Target, a DUF1572 domain-containing protein from Deinococcus: MRSVKALGDGALAQLRETEIGTALSAEGNSAGVVVQHLAGNMRSRWGGLSHGYTAAEGETGTRNRDAEFEPRLANLSEVLAEWEAGWAVFFSALDHLTPADLTRPLTIRSEVHTVLEAIQRQVAHYSGHVYQLIFLVKTLRGAEWQTLSIARGESAAFNAQMQERQTPERQTQERNG

Starting binder, a 78-residue minibinder: MSELEKRIEIIEKALDNVIEQYEEFNKFADSISDDDDDPDLEYARRKIRKVFLELYEFIRSALDELKKELEEEKKKKS

Modelled complex:
């Protein structure tokens, strides 16, 4: 799942302040709403398990799902903070769960699941929204989109090498100009 | 059915469920984008597919361990 988060990191790094509330359609969700929904889901589903398995419900207390889709994040700094906070809760739960915990019961909306079933569902759910986020931000960037196939912030040498291979005459012209 | 046999049944169902959840992801992704030539979206799909493969292998390994435990339990009874 850290590789899925990294995809979303790359997309959010290209999101502009003015676009946080921008949806591609009247029925679509903005990047801010998608992040808010993901983080809210992660806290609700995994918050009780972030320090190890308990017999408590996996989704407890009052959860307002409609509020997750009402824009509350005012700026890019808040969007990024919400993103990181949500994933931290999810990873803490996964890091503290043992193989024996996977078949133990977990209640979601009064239905009994296993811890493993909950993980499988959320892997698909979070992956889907990260894919949605990539599509949304790439569409908003258009020609200015920077590819995610190169790990952001991990490969400066790779980026330099790619530029040399793609534009050898440009590089020579720029040096002479 | 013993507790160990119940856990094995749960894990066996989880193998099928991983495949089903991966198919649901693909259906969702296809509904968002129908451009098979987009390298960034293909890169994302490849990374996500790898996560599902890792999850499948993890569950398979857990199943093998439980089956081994069951066989050891049967030996102790005989």
């Amino acid at each position: 799942m850290r590789s899925v988060k990294a995809l979303g990191d790359g997309a959010l790094a290209q999101l502009r302040e003015t676009e946080i509330g921008t949806a591609l359609s009247a029925e679509g969700n903005s990047a801010g709403v998608v992040v808010q929904h993901l983080a809210g889901n992660m806290r609700s589903r995994w918050g009780g398990l972030s320090h190890g398995y308990t017999a408590a419900e996996g989704e407890t207390g009052t959860r307002n799902r409609d509020a997750e889709f009402e824009p509350r994040l005012a700026n890019l700094s808040e969007v990024l903070a919400e993103w990181e906070a949500g994933w931290a809760v999810f990873f803490s739960a996964l890091d503290h769960l043992t193989p024996a915990d996977l078949t133990r019961p977990l209640t979601i909306r009064s239905e009994v699941h296993t811890v493993l079933e909950a993980i499988q569902r959320q892997v698909a759910h979070y992956s889907g929204h990260v894919y949605q986020l990539i599509f949304l931000v790439k569409t908003l960037r258009g020609a200015e989109w920077q590819t995610l196939s190169i790990a952001r912030g991990e490969s400066a040498a790779f980026n330099a090498q790619m530029q040399e291979r793609q534009t050898p005459e440009r590089q020579t012209q720029e040096r002479n100009g | 059915m013993s507790e160990l046999e119940k856990r094995i049944e749960i894990i066996e169902k989880a193998l099928d469920n991983v495949i089903e959840q991966y198919e649901e992801f693909n259906k969702f992704a296809d509904s968002i984008s129908d451009d098979d030539d987009d390298p960034d979206l293909e890169y994302a799909r490849r990374k996500i597919r790898k996560v599902f493969l890792e999850l499948y292998e993890f569950i398979r390994s857990a199943l093998d361990e439980l089956k081994k435990e069951l066989e050891e339990e049967k030996k102790k009874k005989s």

The site is mainly helical and centers on the target stretch from L116 to K138. Target residues L102, T103 and T114 border one end, W145 to S149 form a loop at the other, and M1 to L7 lie alongside. The binder meets this surface with two helices and their connecting loop. Every structure and binding outcome described here is computed, not measured. Each design changes the current lead, initially the starting binder.

Predicted binding after S33N and V51T is stronger. In the binder's loop, N33 rests against target F135 as the serine did. On helix 2, T51 keeps the valine's contact with target M1, reaches V4 and forms a hydrogen bond to S3. Threonine is close to valine in shape but carries a hydroxyl, which plausibly suits this partly polar spot, although neither change is tested alone. Both are carried forward.

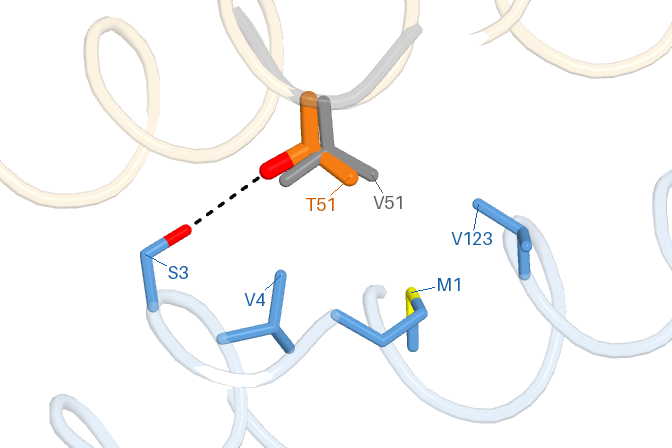
V51T beside target M1, S3, V4 and V123, with the old side chain in gray, the new one in orange and target residues in blue. The close-ups each come from a single predicted structure, whose polar contacts are dashed; the text counts only contacts that most of the models share.

The computed binding call for K47E, K50E and T51V, all on helix 2, is a loss. Back as valine, position 51 gives up the hydrogen bond to target S3 and only grazes M1 and V4. E47 stays against target L7 and gains a salt bridge to R152, while position 50 has no lasting contact as either residue. The looser fit at 51 may contribute, as may the double charge reversal, but the effects cannot be separated. The current lead stands.

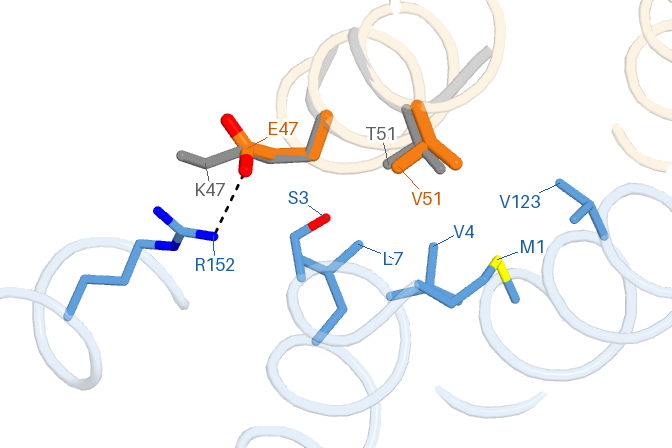
T51V and K47E with target M1, S3, V4, L7, V123 and R152.

Consider K13R, I48V and I59T. Relative to the current lead, predicted affinity is raised. On helix 1, R13 just reaches target E117, where the lysine had no steady partner. On helix 2, the smaller V48 keeps target S127 but leaves L7, and T59 retains L116 while adding a hydrogen bond to Q120. Binder N17 shifts its packing from target Q120 to E117, and the backbone of binder V18 bonds to Q120. This richer polar network may explain the gain, which comes even though binder T51 loses target S3 and V4. All three changes are kept.

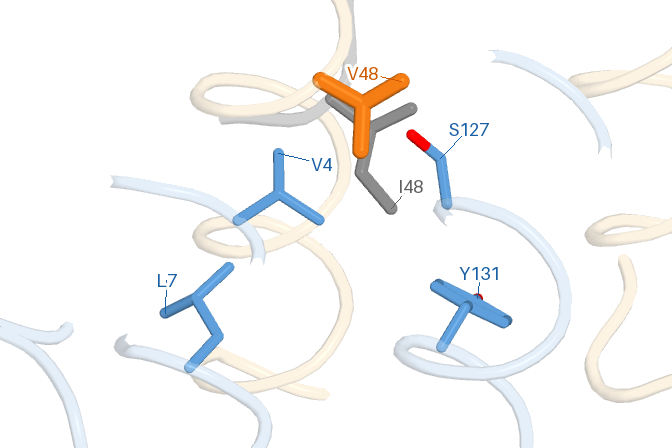
I48V among target V4, L7, S127 and Y131.

Modelled binding after V18N, A29Y and D40Y is much weaker. Near the start of helix 2, D40 forms a salt bridge with target K138 and hydrogen bonds to W145, T147 and the L148 backbone. Tyrosine trades these for packing in the same region and bonds to the target backbone at L7 and A11. On helix 1, N18 loses the backbone bond to target Q120, and Y29 puts a large ring against Y131, where a methyl group sat. Binder N33 and L41 also leave target F135. Both the missing carboxylate and crowding at 29 are plausible causes, and the design is dropped.

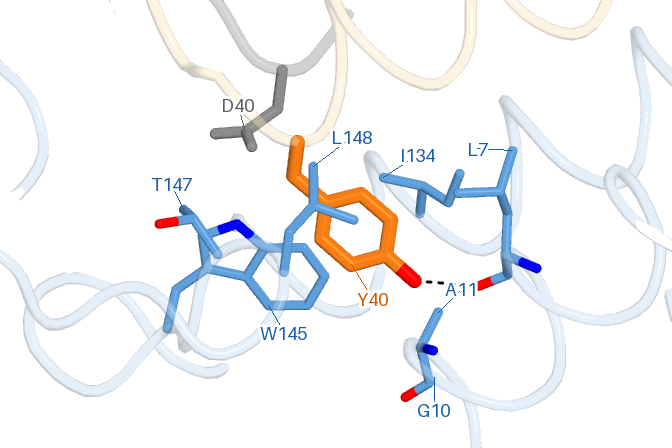
D40Y with target L7, G10, A11, I134, W145, T147 and L148.

For I10E, F25E and F52L, the predicted binding call is a large loss. No reliable pose emerges, so only the old contacts can be read. On helix 1, I10 lies against target T103 and T114, and F25 covers S127, G128 and Y131. On helix 2, F52 covers target V123 and A124. The small target residues around G128 offer a natural bed for an aromatic ring, and burying a glutamate there would probably be costly, though the other two changes may share the blame. None is retained.

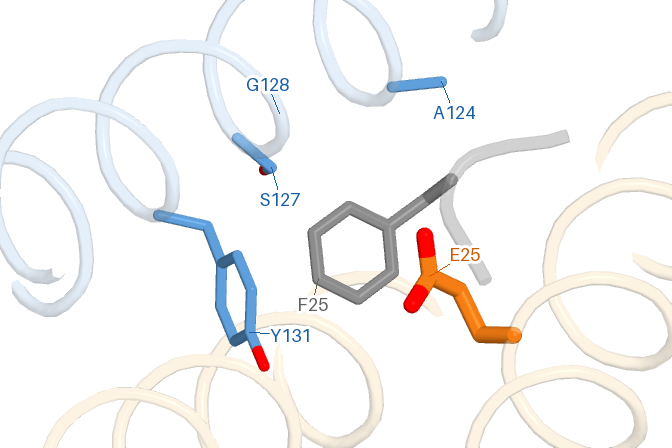
F25E laid onto the earlier design's pose, with target A124, S127, G128 and Y131.

Consider A29L, R46K and K47L. Expected affinity is sharply lowered. The local contacts hardly differ: L29 still meets target Y131, L47 still meets L7, and position 46 on helix 2 has no steady partner either way. The losses appear along helix 1, where binder F25 leaves target Y131, F28 leaves Q132 and V18 loses its backbone bond to Q120. One reading is that a larger residue at 29 pushes this helix off the surface. The current lead is unchanged.

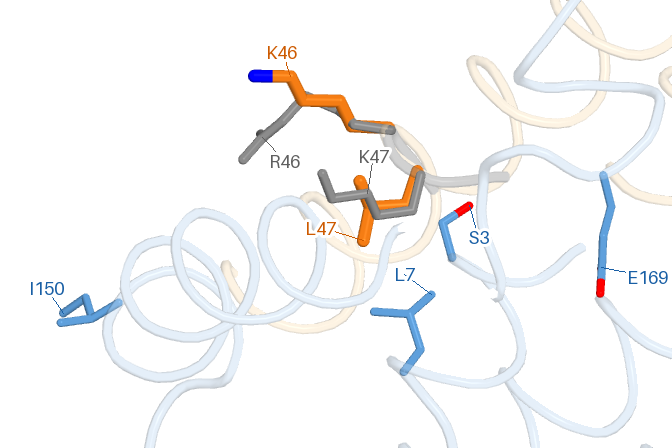
K47L and R46K with target S3, L7, I150 and E169.

After I10H and A29Y, predicted binding is much weaker. The complex cannot be placed with confidence, leaving no new contacts to examine. Histidine puts a polar ring where isoleucine packed against target T103 and T114, and tyrosine again replaces the alanine facing Y131. Three designs that enlarge position 29 have now fared badly, which suggests little room there, although each includes other changes. This one is also discarded.

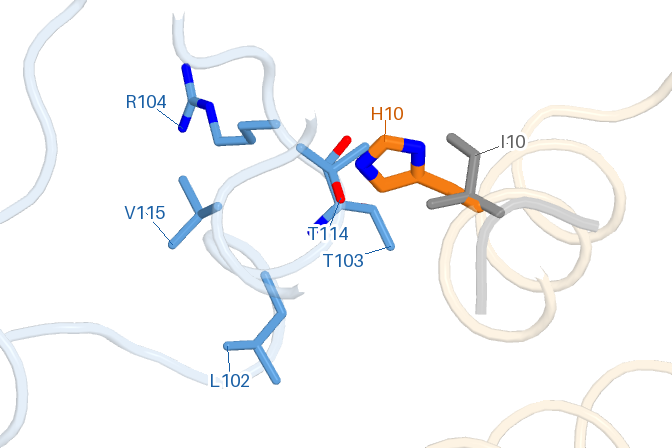
I10H laid onto the earlier design's pose, with target L102, T103, R104, T114 and V115.

The modelled binding call for A14T and F58H is a loss. On helix 1, T14 preserves the alanine's contacts with target L116 and Q120 and adds E117, but nearby binder I10 loses target T114, N17 loses E117 and V18 loses its backbone bond to Q120. On helix 2, F58 packs against target L102 and L116, whereas H58 only brushes L102. A polar ring is probably a poorer partner for these leucines, and the branched threonine may disturb its neighbors. Neither change is kept.

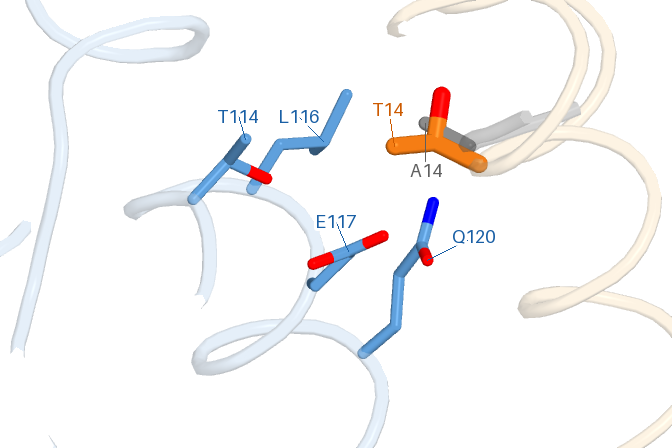
A14T with target T114, L116, E117 and Q120.

Consider I11V, K47E and A62L. Computed affinity is raised over the current lead. Toward the end of helix 2, L62 reaches target L102, which the alanine did not. On helix 1, V11 largely withdraws from target T103, while E47 stays on L7 and binder T59 loses L116. The new leucine-to-leucine packing is the likeliest source of the gain, though it is not isolated. K47E has now appeared in both a loss and a gain, so its own effect is unclear. All three changes enter the current lead.

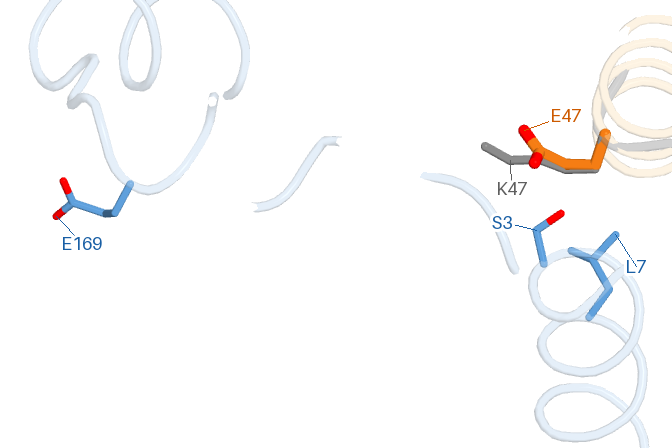
K47E with target S3, L7 and E169.

Predicted binding after K6R, N26L and E65S is about the same. Positions 6 and 26 on helix 1 and 65 on helix 2 make no sustained target contact before or after, which fits the flat result. The salt bridge that binder R13 makes with target E117 in the current lead disappears without evident cost. The changes are not adopted.

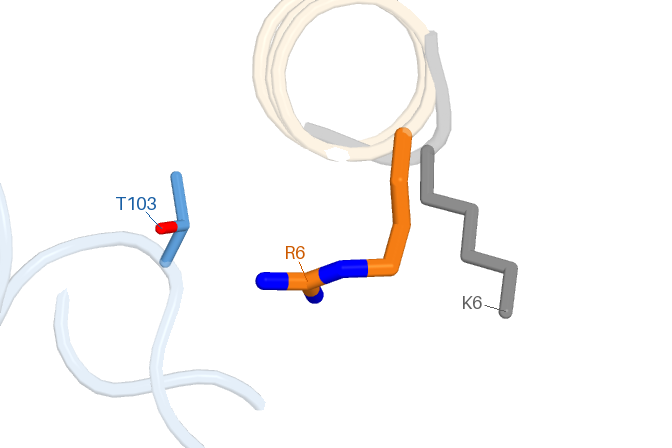
K6R with target T103.

For E3D, Y43L and T51V, the computed binding call is essentially no change. Position 3 on helix 1 stays off the target. On helix 2, L43 keeps the tyrosine's contacts with target L7 and S149 and adds L148, so an aromatic ring seems unnecessary. Binder D40 loses its hydrogen bond to target T147 but packs against L148. V51 meets target M1 just as T51 does. The threonine's bond to S3 is already absent in the current lead, which may explain why valine is tolerated this time. The current lead stays.

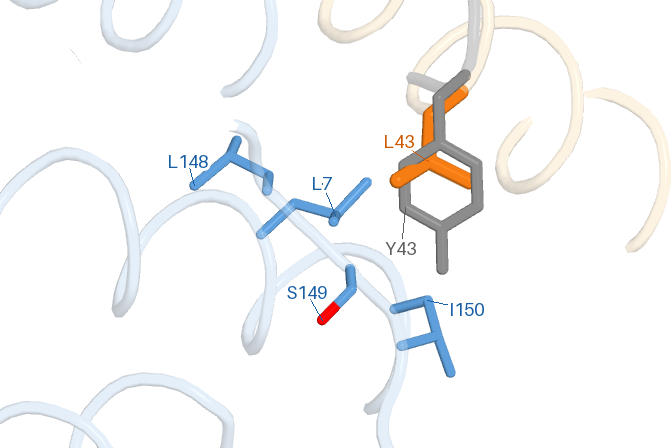
Y43L with target L7, L148, S149 and I150.

Consider V18Q and L41D. Predicted affinity is lowered. Early in helix 2, L41 sits against a hydrophobic patch of target Y131, I134 and F135, and aspartate exchanges that packing for a hydrogen bond to Y131. Q18 gains a hydrogen bond to target Q120, but binder N17 loses its own, along with its contact with E117, and binder Q21 leaves R121. The new polar bonds apparently fail to repay what they displace, and the design is set aside.

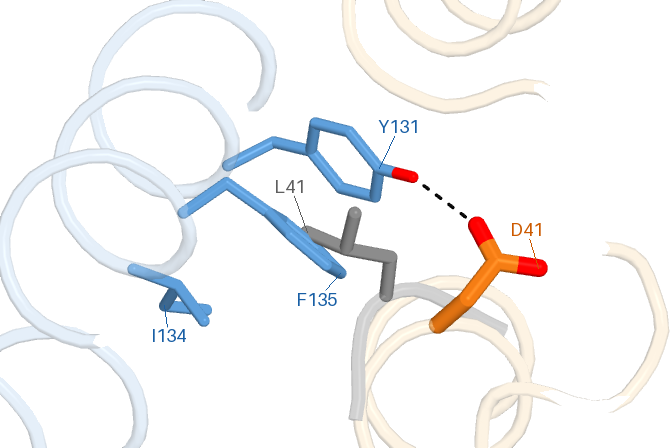
L41D with target Y131, I134 and F135.

Modelled binding after I10M and E47Y is about the same. M10 reproduces the isoleucine's packing on target T103 and T114. Since the designs with glutamate or histidine here lost their pose, the position may prefer a nonpolar chain. Y47 extends from target L7 to S3 and I150, while binder D40 loses its bond to T147. The wider contact brings no net benefit, and neither change is carried forward.

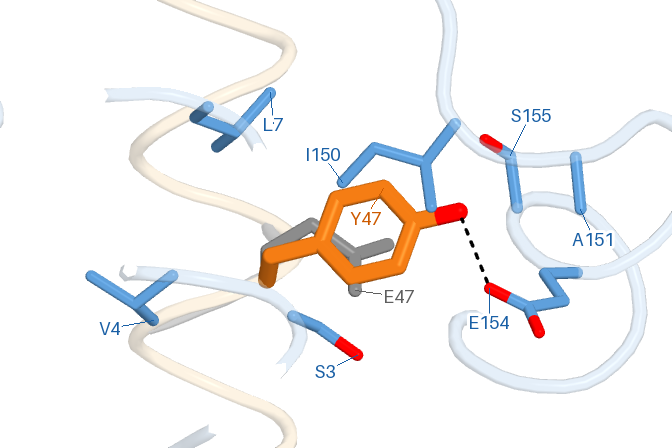
E47Y, with the old binder laid onto the new pose, near target S3, V4, L7, I150, A151, E154 and S155.

The predicted binding call for R13N, D40W and F58V is a loss. N13 gives up the salt bridge to target E117, and V58 no longer holds contact with L102. W40 packs broadly against target G10, I134 and W145 through L148, but forfeits the aspartate's salt bridge and hydrogen bonds. In the binder's loop, D36 replaces D38 as the partner of target K138. As with tyrosine, bulk at 40 seems a poor substitute for a carboxylate, though the other changes also remove contacts. The current lead remains.

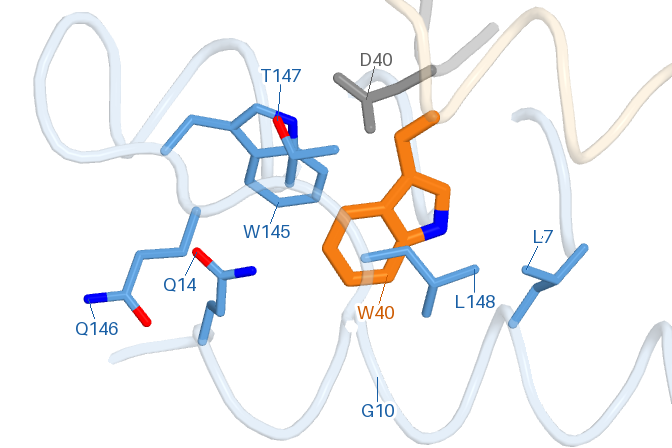
D40W with target L7, G10, Q14, W145, Q146, T147 and L148.

Consider V18T, L55S and F58V. Expected affinity is lowered. T18 swaps packing on target Q120 for a hydrogen bond to it. On helix 2, S55 scarcely reaches target Q120, whereas leucine covered both Q120 and V123, and V58 again loses L102. Each change reduces nonpolar contact, a likely reason for the decline, and none is kept.

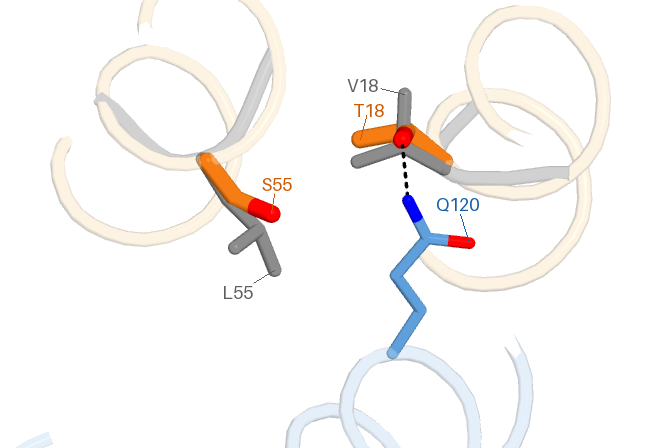
L55S and V18T, with the old binder laid onto the new pose, beside target Q120.

The best design overall carries I11V, K13R, S33N, K47E, I48V, V51T, I59T and A62L. It is predicted to bind far better than the starting binder, with a confidently modelled interface.

Final binder: MSELEKRIEIVERALDNVIEQYEEFNKFADSINDDDDDPDLEYARREVRKTFLELYEFTRSLLDELKKELEEEKKKKS

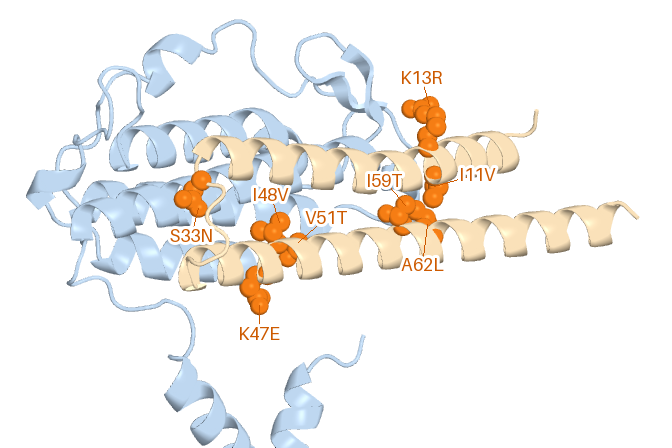
The whole final complex, with the target in pale blue, the binder in pale orange and side chains that differ from the start as orange spheres.

The predictions favor a binder that lays nonpolar side chains along the site, though every preference is inferred from changes made in groups. The supported choices are phenylalanine at 25 over target S127, G128 and Y131, leucine at 41 against Y131, I134 and F135, and isoleucine or methionine at 10 against T103 and T114. Further along helix 2, binder F52 and L55 cover target V123, while F58 and L62 cover L102.

Polar groups are favored at specific points: aspartate at 40 for target K138 and the loop from W145 to L148, and asparagine at 17 and threonine at 59 for target Q120. Binder positions 29 and probably 14 appear best left as alanine, and 18 as valine. Positions 43, 47 and 51 accept some substitution, and 3, 6, 26 and 65 appear to matter little. The predictions argue against bulk at 29, aromatic rings at 40, polar or charged residues at 10, 18, 25, 41 and 55, and smaller replacements for F58, even when the design gains a hydrogen bond in exchange.